# Redesigning a nanobody against HrcA

Our target was the heat-inducible transcription repressor HrcA C-terminal domain-containing protein from the Parcubacteria group.

Target sequence: MLIIKMETRQQEILNLVIKEYSETAEPVGSQILVEKYKLDISPAPVRMEMVELSEGGYLNQPYTSAGRVPTDKAYRFFVDQLPPGQSFRQ

Starting nanobody, numbered sequentially along the chain: QVQLQESGGGLVQPGGSLRLSCAASGFTSNTLYMSWVRQAPGEGREWVSGITIFTGGTDYADSVKGRFTIARDNVKNTLYLLMDSLKSDDTAVYYCAKLYLEEYGGRYGIGVSWGQGTQVTVSS

This is the structural model for those sequences.
Amino acid sequence: MLIIKMETRQQEILNLVIKEYSETAEPVGSQILVEKYKLDISPAPVRMEMVELSEGGYLNQPYTSAGRVPTDKAYRFFVDQLPPGQSFRQ
Amino acid sequence: QVQLQESGGGLVQPGGSLRLSCAASGFTSNTLYMSWVRQAPGEGREWVSGITIFTGGTDYADSVKGRFTIARDNVKNTLYLLMDSLKSDDTAVYYCAKLYLEEYGGRYGIGVSWGQGTQVTVSS
């Protein structure tokens, strides 16, 4: 099975969405990520990456105009990256 | 450092039940997600079930839906997999996995810890 590689920027954004959601239980928007985590880029490119992550099944928009929440696929992505018996950080 | 120990595997007849346990030790405050993954002889790994720690949300592979239940005991810091109506296709080594958040020099990463696995054999 061919797995589409996730870009480094997309990986960083996914990590931050997971972190932010784990702390707030609220859907995550691009503006909060840029402001709270002081990213070097504006919200528009971040939003584009979040849309791509959603199209890939890693994020979900629970309703129209909502931010994004991580899906089970996102958590499974991290689990699948390491073989049993290893620990690794992304 | 986080360590995971699975237990509860064994030999059981089709239609039988087992309860797997995964005890976690070490720092647990940054746990994001826990799951069970299985691997049958000569096959790749198959995700079985997972639980999102913050929300308590659970999900299951289609092959085990309705038969398996994932649960977590927050007091004992233990993950369970309750397996009912077992079939020969469920024979595998079952691994517990834990996703955790870590901070490294002002950045945030996702780490994964695995247990050693416990054998489940369903045979008549």

Nobody measured binding here, and every structure and outcome we will discuss was a computational prediction.

## Mutant 1

Thr55Leu, Asp59His and Val112Gln, when placed in the starting nanobody, shifted predicted binding unfavorably. The original residues had rested on the target's Tyr21, Asp72 and Leu82, respectively. The mutant could not be placed reliably on the target, so contacts offered no explanation. The starting design remained our parent sequence.

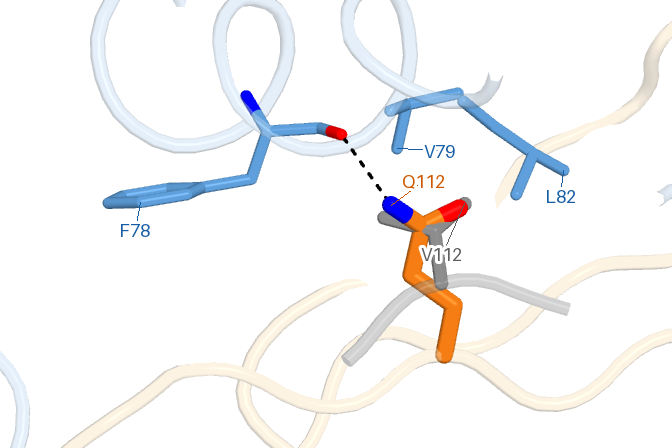
Val112Gln near target Phe78, Val79 and Leu82, with the old side chain gray, the new one orange and target residues blue. Each close-up shows one of several predicted models, with close polar atoms joined by dashes; the text goes by what most predictions agree on, which may be fewer bonds.

## Mutant 2

With Thr52Asn, Phe54Lys and Tyr104Thr, the binder's engagement was predicted to be roughly preserved. In CDR2, Lys54 made a hydrogen bond to the backbone of target Ser22, while Asn52 drew away from target Tyr75. In CDR3, Thr104 let go of target Arg89. Several other contacts disappeared too, at surprisingly little cost. We kept the parent sequence.

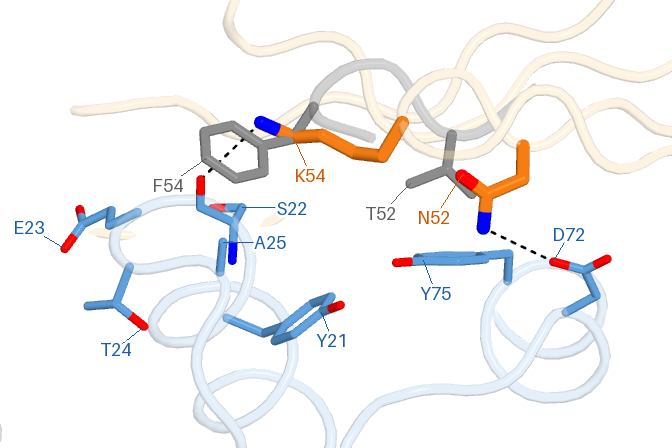
Phe54Lys and Thr52Asn near target Ser22, Asp72 and Tyr75.

## Mutant 3

The Arg107Phe substitution seemed to do almost nothing to predicted binding. This CDR3 arginine had formed a salt bridge with target Glu12, and phenylalanine found no lasting partner. Apparently that charge pair contributed little. The parent sequence stood.

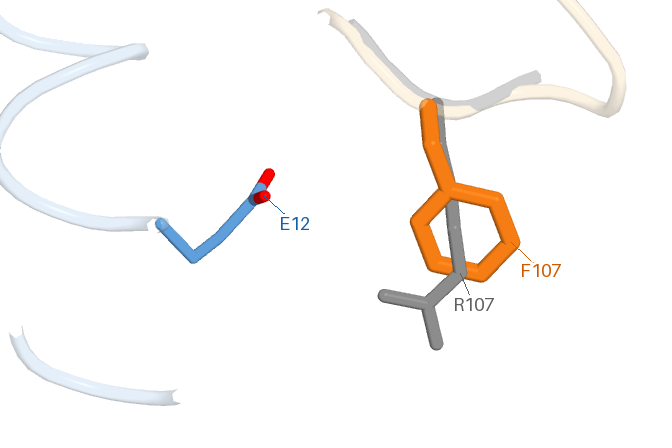
Arg107Phe near target Glu12.

## Mutant 4

Placing Thr52Tyr and Val112Trp in the parent sequence shifted predicted binding very unfavorably. Two small side chains, lying against target Tyr75 and Leu82 respectively, had become large aromatics. Crowding was plausible, but the modelled complex was too uncertain to show it. We kept neither.

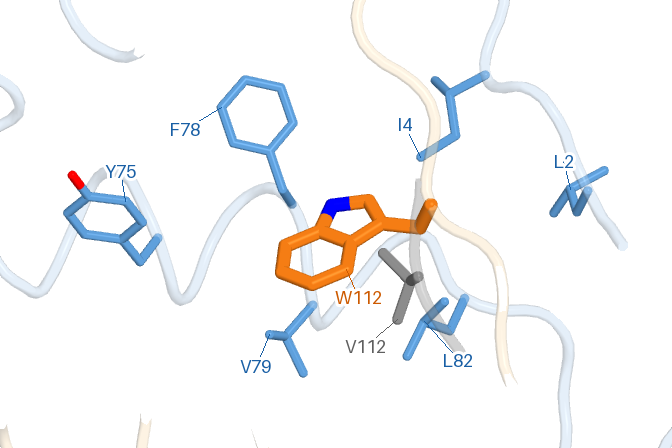
Val112Trp near target Phe78, Val79 and Leu82.

## Mutant 5

When the binder took on Phe54Gly, its expected engagement was about the same. The ring had covered target Ser22, Thr24 and Ala25, and glycine held none of them, suggesting that this packing was dispensable. We stayed with the parent sequence.

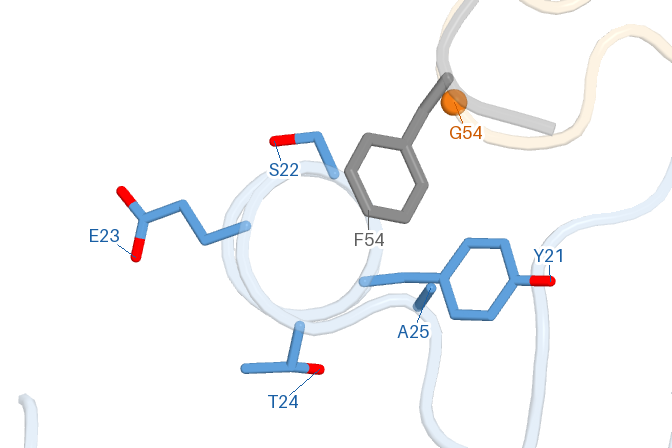
Phe54Gly near target Ser22, Thr24 and Ala25.

## Mutant 6

The Tyr33Arg substitution seemed to hurt predicted binding, and we dropped it. This CDR1 tyrosine had lain against Tyr75 and Val79 on a target helix. Arginine gave no dependable binding geometry, perhaps because a flexible, charged chain replaced a ring suited to that largely nonpolar surface.

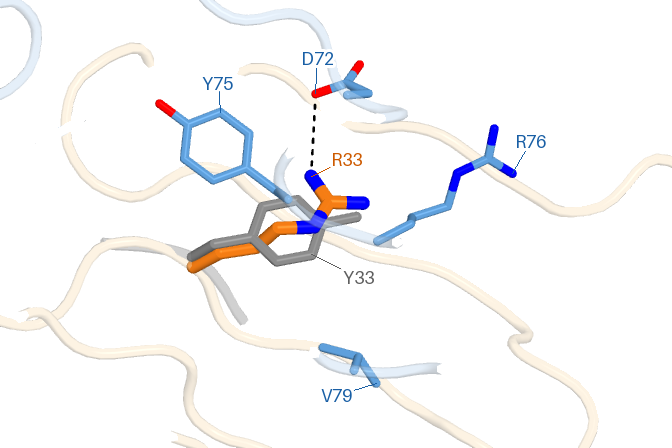
Tyr33Arg near target Asp72, Tyr75, Arg76 and Val79.

## Mutant 7

Tyr33Trp, Phe54Val and Asp59Phe together shifted predicted binding very favorably. Trp33 spanned target Asp72 and Tyr75, and Val54 kept a contact with target Ser22. Now consider binder position 59. Its aspartate had put one negative charge beside another, target Asp72, and phenylalanine packed there without that repulsion. Both this relief and the broader ring at 33 may have helped, though we could not separate their contributions. This mutant became the parent sequence.

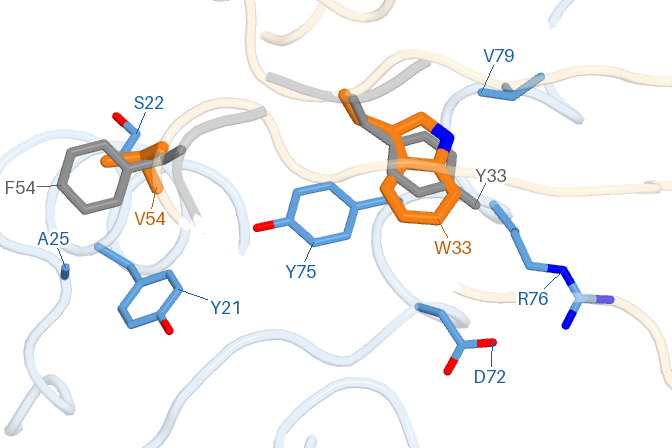
Tyr33Trp and Phe54Val near target Ser22, Asp72 and Tyr75.

## Mutant 8

With Ser35Ile, Tyr108Trp and Gly109Arg, engagement was predicted to be severely impaired. Ile35 settled against target Val79, Trp108 moved its backbone hydrogen bond from target Asn15 to Glu12, and Arg109 only grazed Asn15. The binder shifted, separating Trp33 from target Asp72. The combined bulk may have displaced it, and we discarded all three.

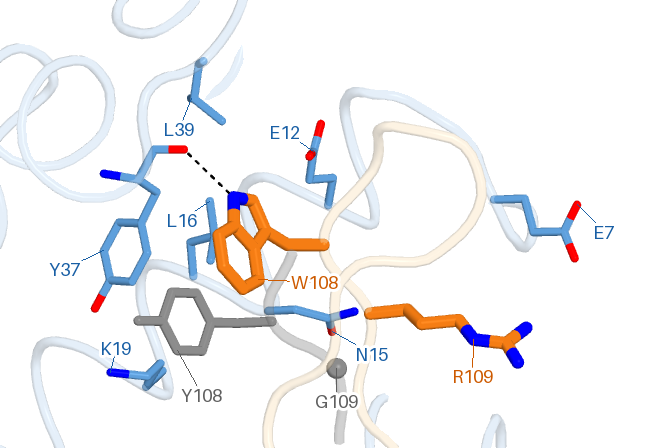
Tyr108Trp and Gly109Arg near target Glu12, Asn15, Leu16 and Tyr37.

## Mutant 9

The Val54Gly substitution seemed to make no real difference in the prediction. Its contact with target Ser22 vanished, while neighboring binder Thr55 picked up target Ala25. Once again, the side chain at 54 looked optional. The parent sequence kept valine.

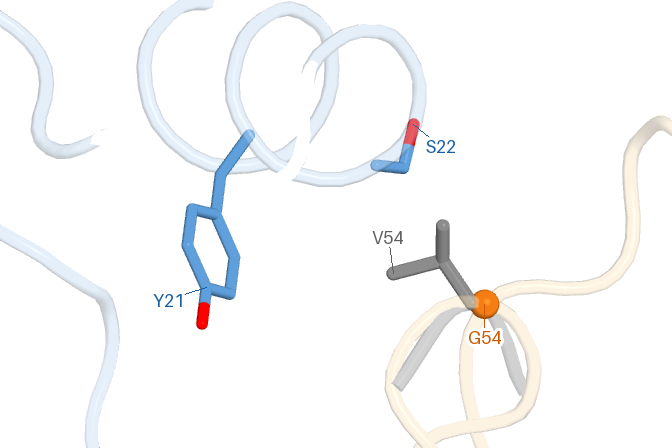
Val54Gly near target Tyr21 and Ser22.

## Mutant 10

Val112Tyr, placed in the parent sequence, sharply worsened computed binding. Tyrosine kept valine's contact with target Leu82, added Leu2 and hydrogen-bonded to the Pro83 backbone. So why the decline? The binder moved, and its Trp33, Leu99 and Tyr108 lost target Asp72, Tyr75 and Lys19, respectively. Accommodating the ring probably cost more than its local contacts returned. Valine stayed.

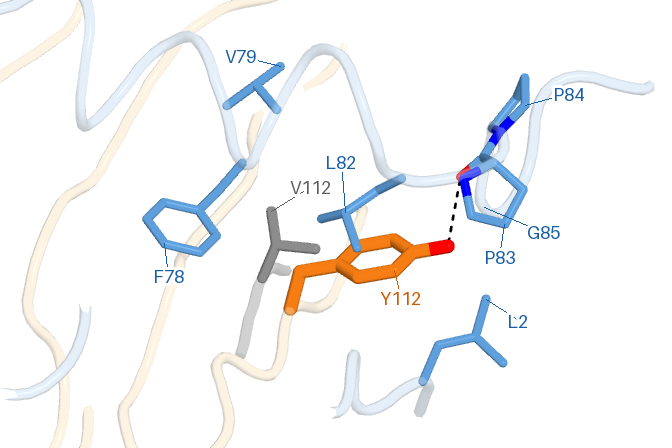
Val112Tyr near target Leu2, Leu82 and Pro83.

## Mutant 11

Once the binder took on Trp33Leu and Ser35Ile, its expected engagement was greatly impaired. Leu33 reached target Tyr75 but no longer Asp72, and Ile35 hardly met target Val79. The binder shifted, with Leu32 leaving target Ile18. Losing the broad ring may have mattered, but Ile35 could also have been responsible. We retained neither.

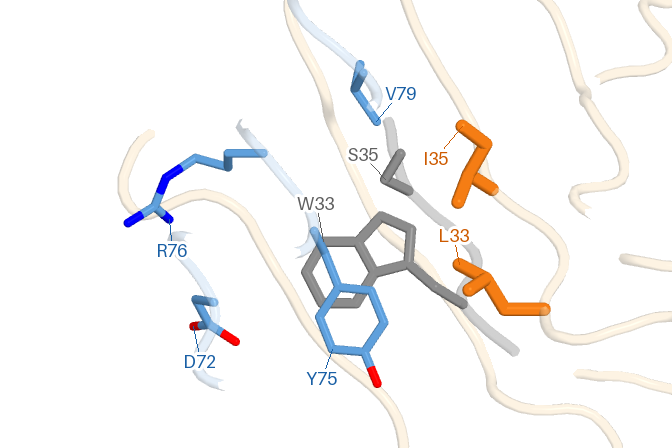
Trp33Leu and Ser35Ile near target Asp72, Tyr75 and Val79.

## Mutant 12

The Tyr108Phe substitution seemed to help predicted binding. Tyrosine had touched target Lys19 and Tyr37, with a backbone hydrogen bond to Asn15. Phenylalanine instead nestled among target Asn15, Leu16, Lys19 and Gln90, pairing its backbone with that of Gln90. Removing one hydroxyl presumably let the ring sit better against leucine and the carbon portions of the polar side chains. We carried this forward as the parent sequence.

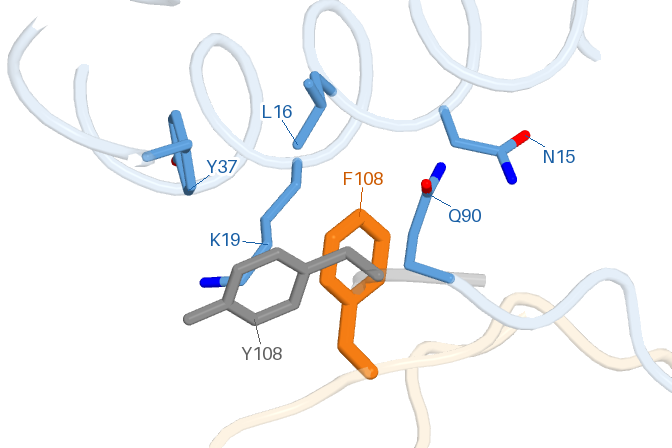
Tyr108Phe near target Asn15, Leu16, Lys19 and Gln90.

## Mutant 13

Phe108His, introduced into that parent sequence, shifted modelled binding unfavorably. Histidine retained target Leu16 and Lys19 but lost Asn15 and Gln90, including the backbone hydrogen bond. Taken with tyrosine, this suggested a preference for a nonpolar ring, and phenylalanine stayed.

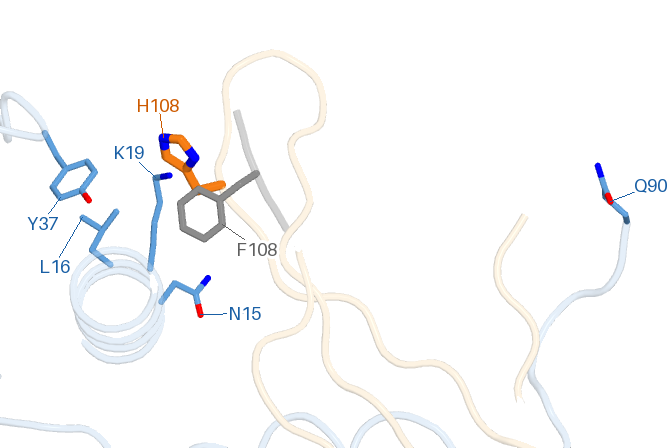
Phe108His near target Asn15, Leu16, Lys19 and Gln90.

## Mutant 14

With Trp33Met, Thr52Asn and Tyr104Thr, predicted engagement was badly impaired. The binder repositioned, Met33 lost target Asp72, Asn52 only brushed target Tyr75, and Thr104 released target Arg89. The latter two substitutions had been tolerated in mutant 2, which cast suspicion on losing tryptophan, although the background differed. The parent sequence was unchanged.

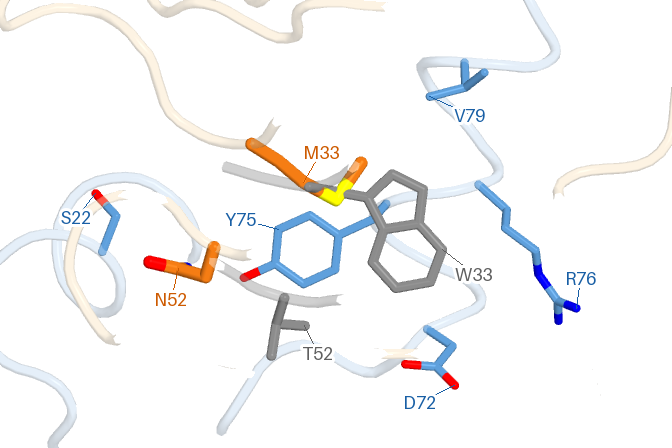
Trp33Met and Thr52Asn near target Asp72 and Tyr75.

## Mutant 15

The Gly109Thr substitution seemed to hurt computed binding. Glycine had skimmed target Phe88 and Arg89, and threonine merely skimmed Asn15. But notice the neighbors: binder Phe108 lost target Asn15, and binder Val112 lost target Leu82. Glycine may have allowed a loop shape that branched threonine resisted, and we kept it as glycine.

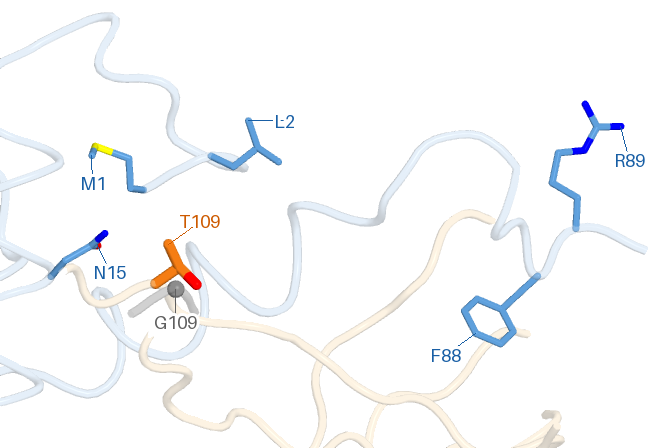
Gly109Thr near target Asn15, Phe88 and Arg89.

## Mutant 16

Arg107Phe and Gly111Leu, placed together, shifted predicted binding favorably. Both positions had made only glancing contact with the target's C-terminal stretch. Now Phe107 lay against target Arg89 and Leu111 against target Ser87, while binder Leu32 and Trp33 gained target Tyr75 and Arg76, respectively. Arg107Phe alone had been neutral, but in an earlier background, so either substitution could have contributed. The pair entered the parent sequence.

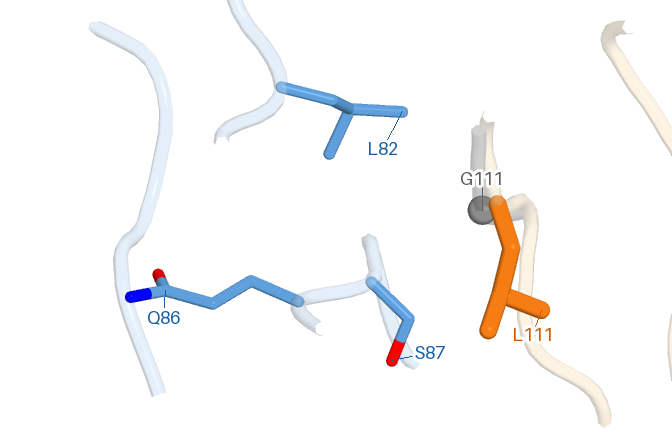
Gly111Leu near target Leu82, Gln86 and Ser87.

## Mutant 17

When the binder took on Phe59Asp and Gly109Thr, its expected engagement fell steeply. Asp59 again put a negative charge beside target Asp72, and binder Trp33 lost its contact there. Thr109 reached target Gln90, but this substitution had already hurt on its own. Repulsion and a constrained loop may both have played a part. We kept neither substitution.

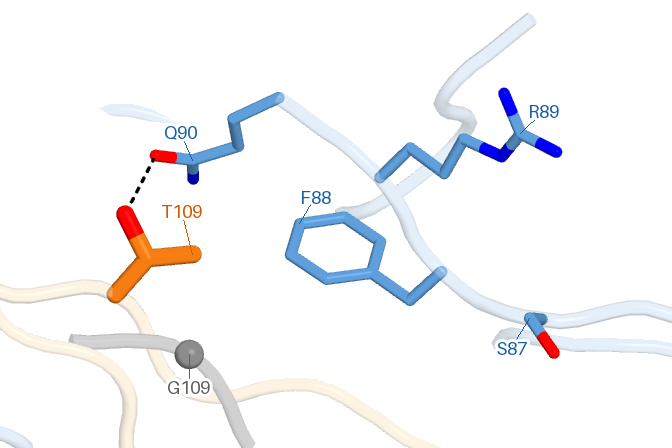
Gly109Thr near target Phe88, Arg89 and Gln90.

## Mutant 18

The Phe59Arg and Val112Leu substitutions seemed to hurt predicted binding greatly. You might expect arginine to pair with target Asp72, but it packed there without a salt bridge. Leu112 touched target Val79 and Leu82, just as valine had. The contacts did not explain so large a loss, and the parent sequence stood.

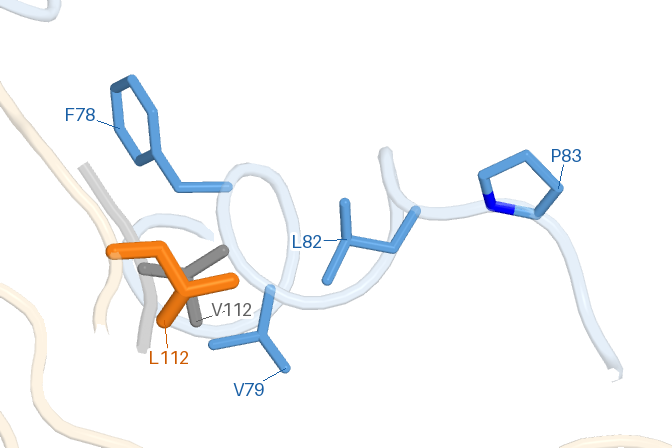
Val112Leu near target Val79 and Leu82.

## What the predictions favored

The best design was mutant 16, predicted to bind far better than the start. It carried Tyr33Trp, Phe54Val, Asp59Phe, Arg107Phe, Tyr108Phe and Gly111Leu.

Final sequence: QVQLQESGGGLVQPGGSLRLSCAASGFTSNTLWMSWVRQAPGEGREWVSGITIVTGGTFYADSVKGRFTIARDNVKNTLYLLMDSLKSDDTAVYYCAKLYLEEYGGFFGILVSWGQGTQVTVSS

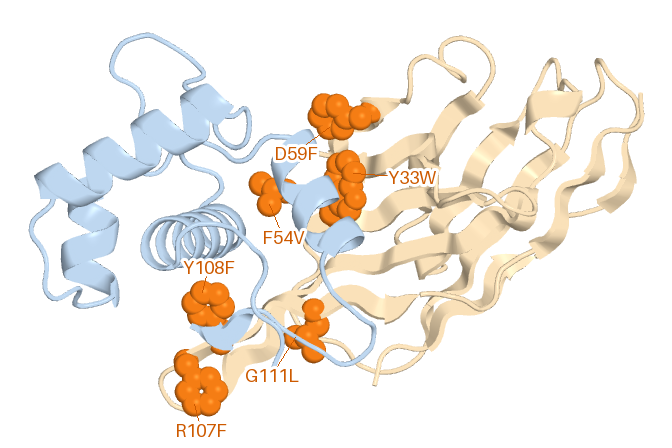
The final complex, with the target pale blue, the binder pale orange and the side chains that differ from the start as orange spheres.

So what did this target want? Against its helix bearing Asp72 and Tyr75, the predictions favored aromatic binder residues, tryptophan at 33 and phenylalanine at 59. Binder Leu99, Ile110 and a compact Val112 covered the nonpolar patch around target Phe78, Val79 and Leu82, although 99 and 110 were never varied.

Along CDR3, the predictions favored a nonpolar ring at 108, glycine at 109, and the hydrophobic pair Phe107 and Leu111 against the target's C-terminal stretch. Binder position 54 was forgiving.

They argued against a charge of either sign at 59, though neither was tested alone, and against giving up the aromatic at 33. They also disfavored enlarging Val112, even when the larger side chain made extra contacts of its own.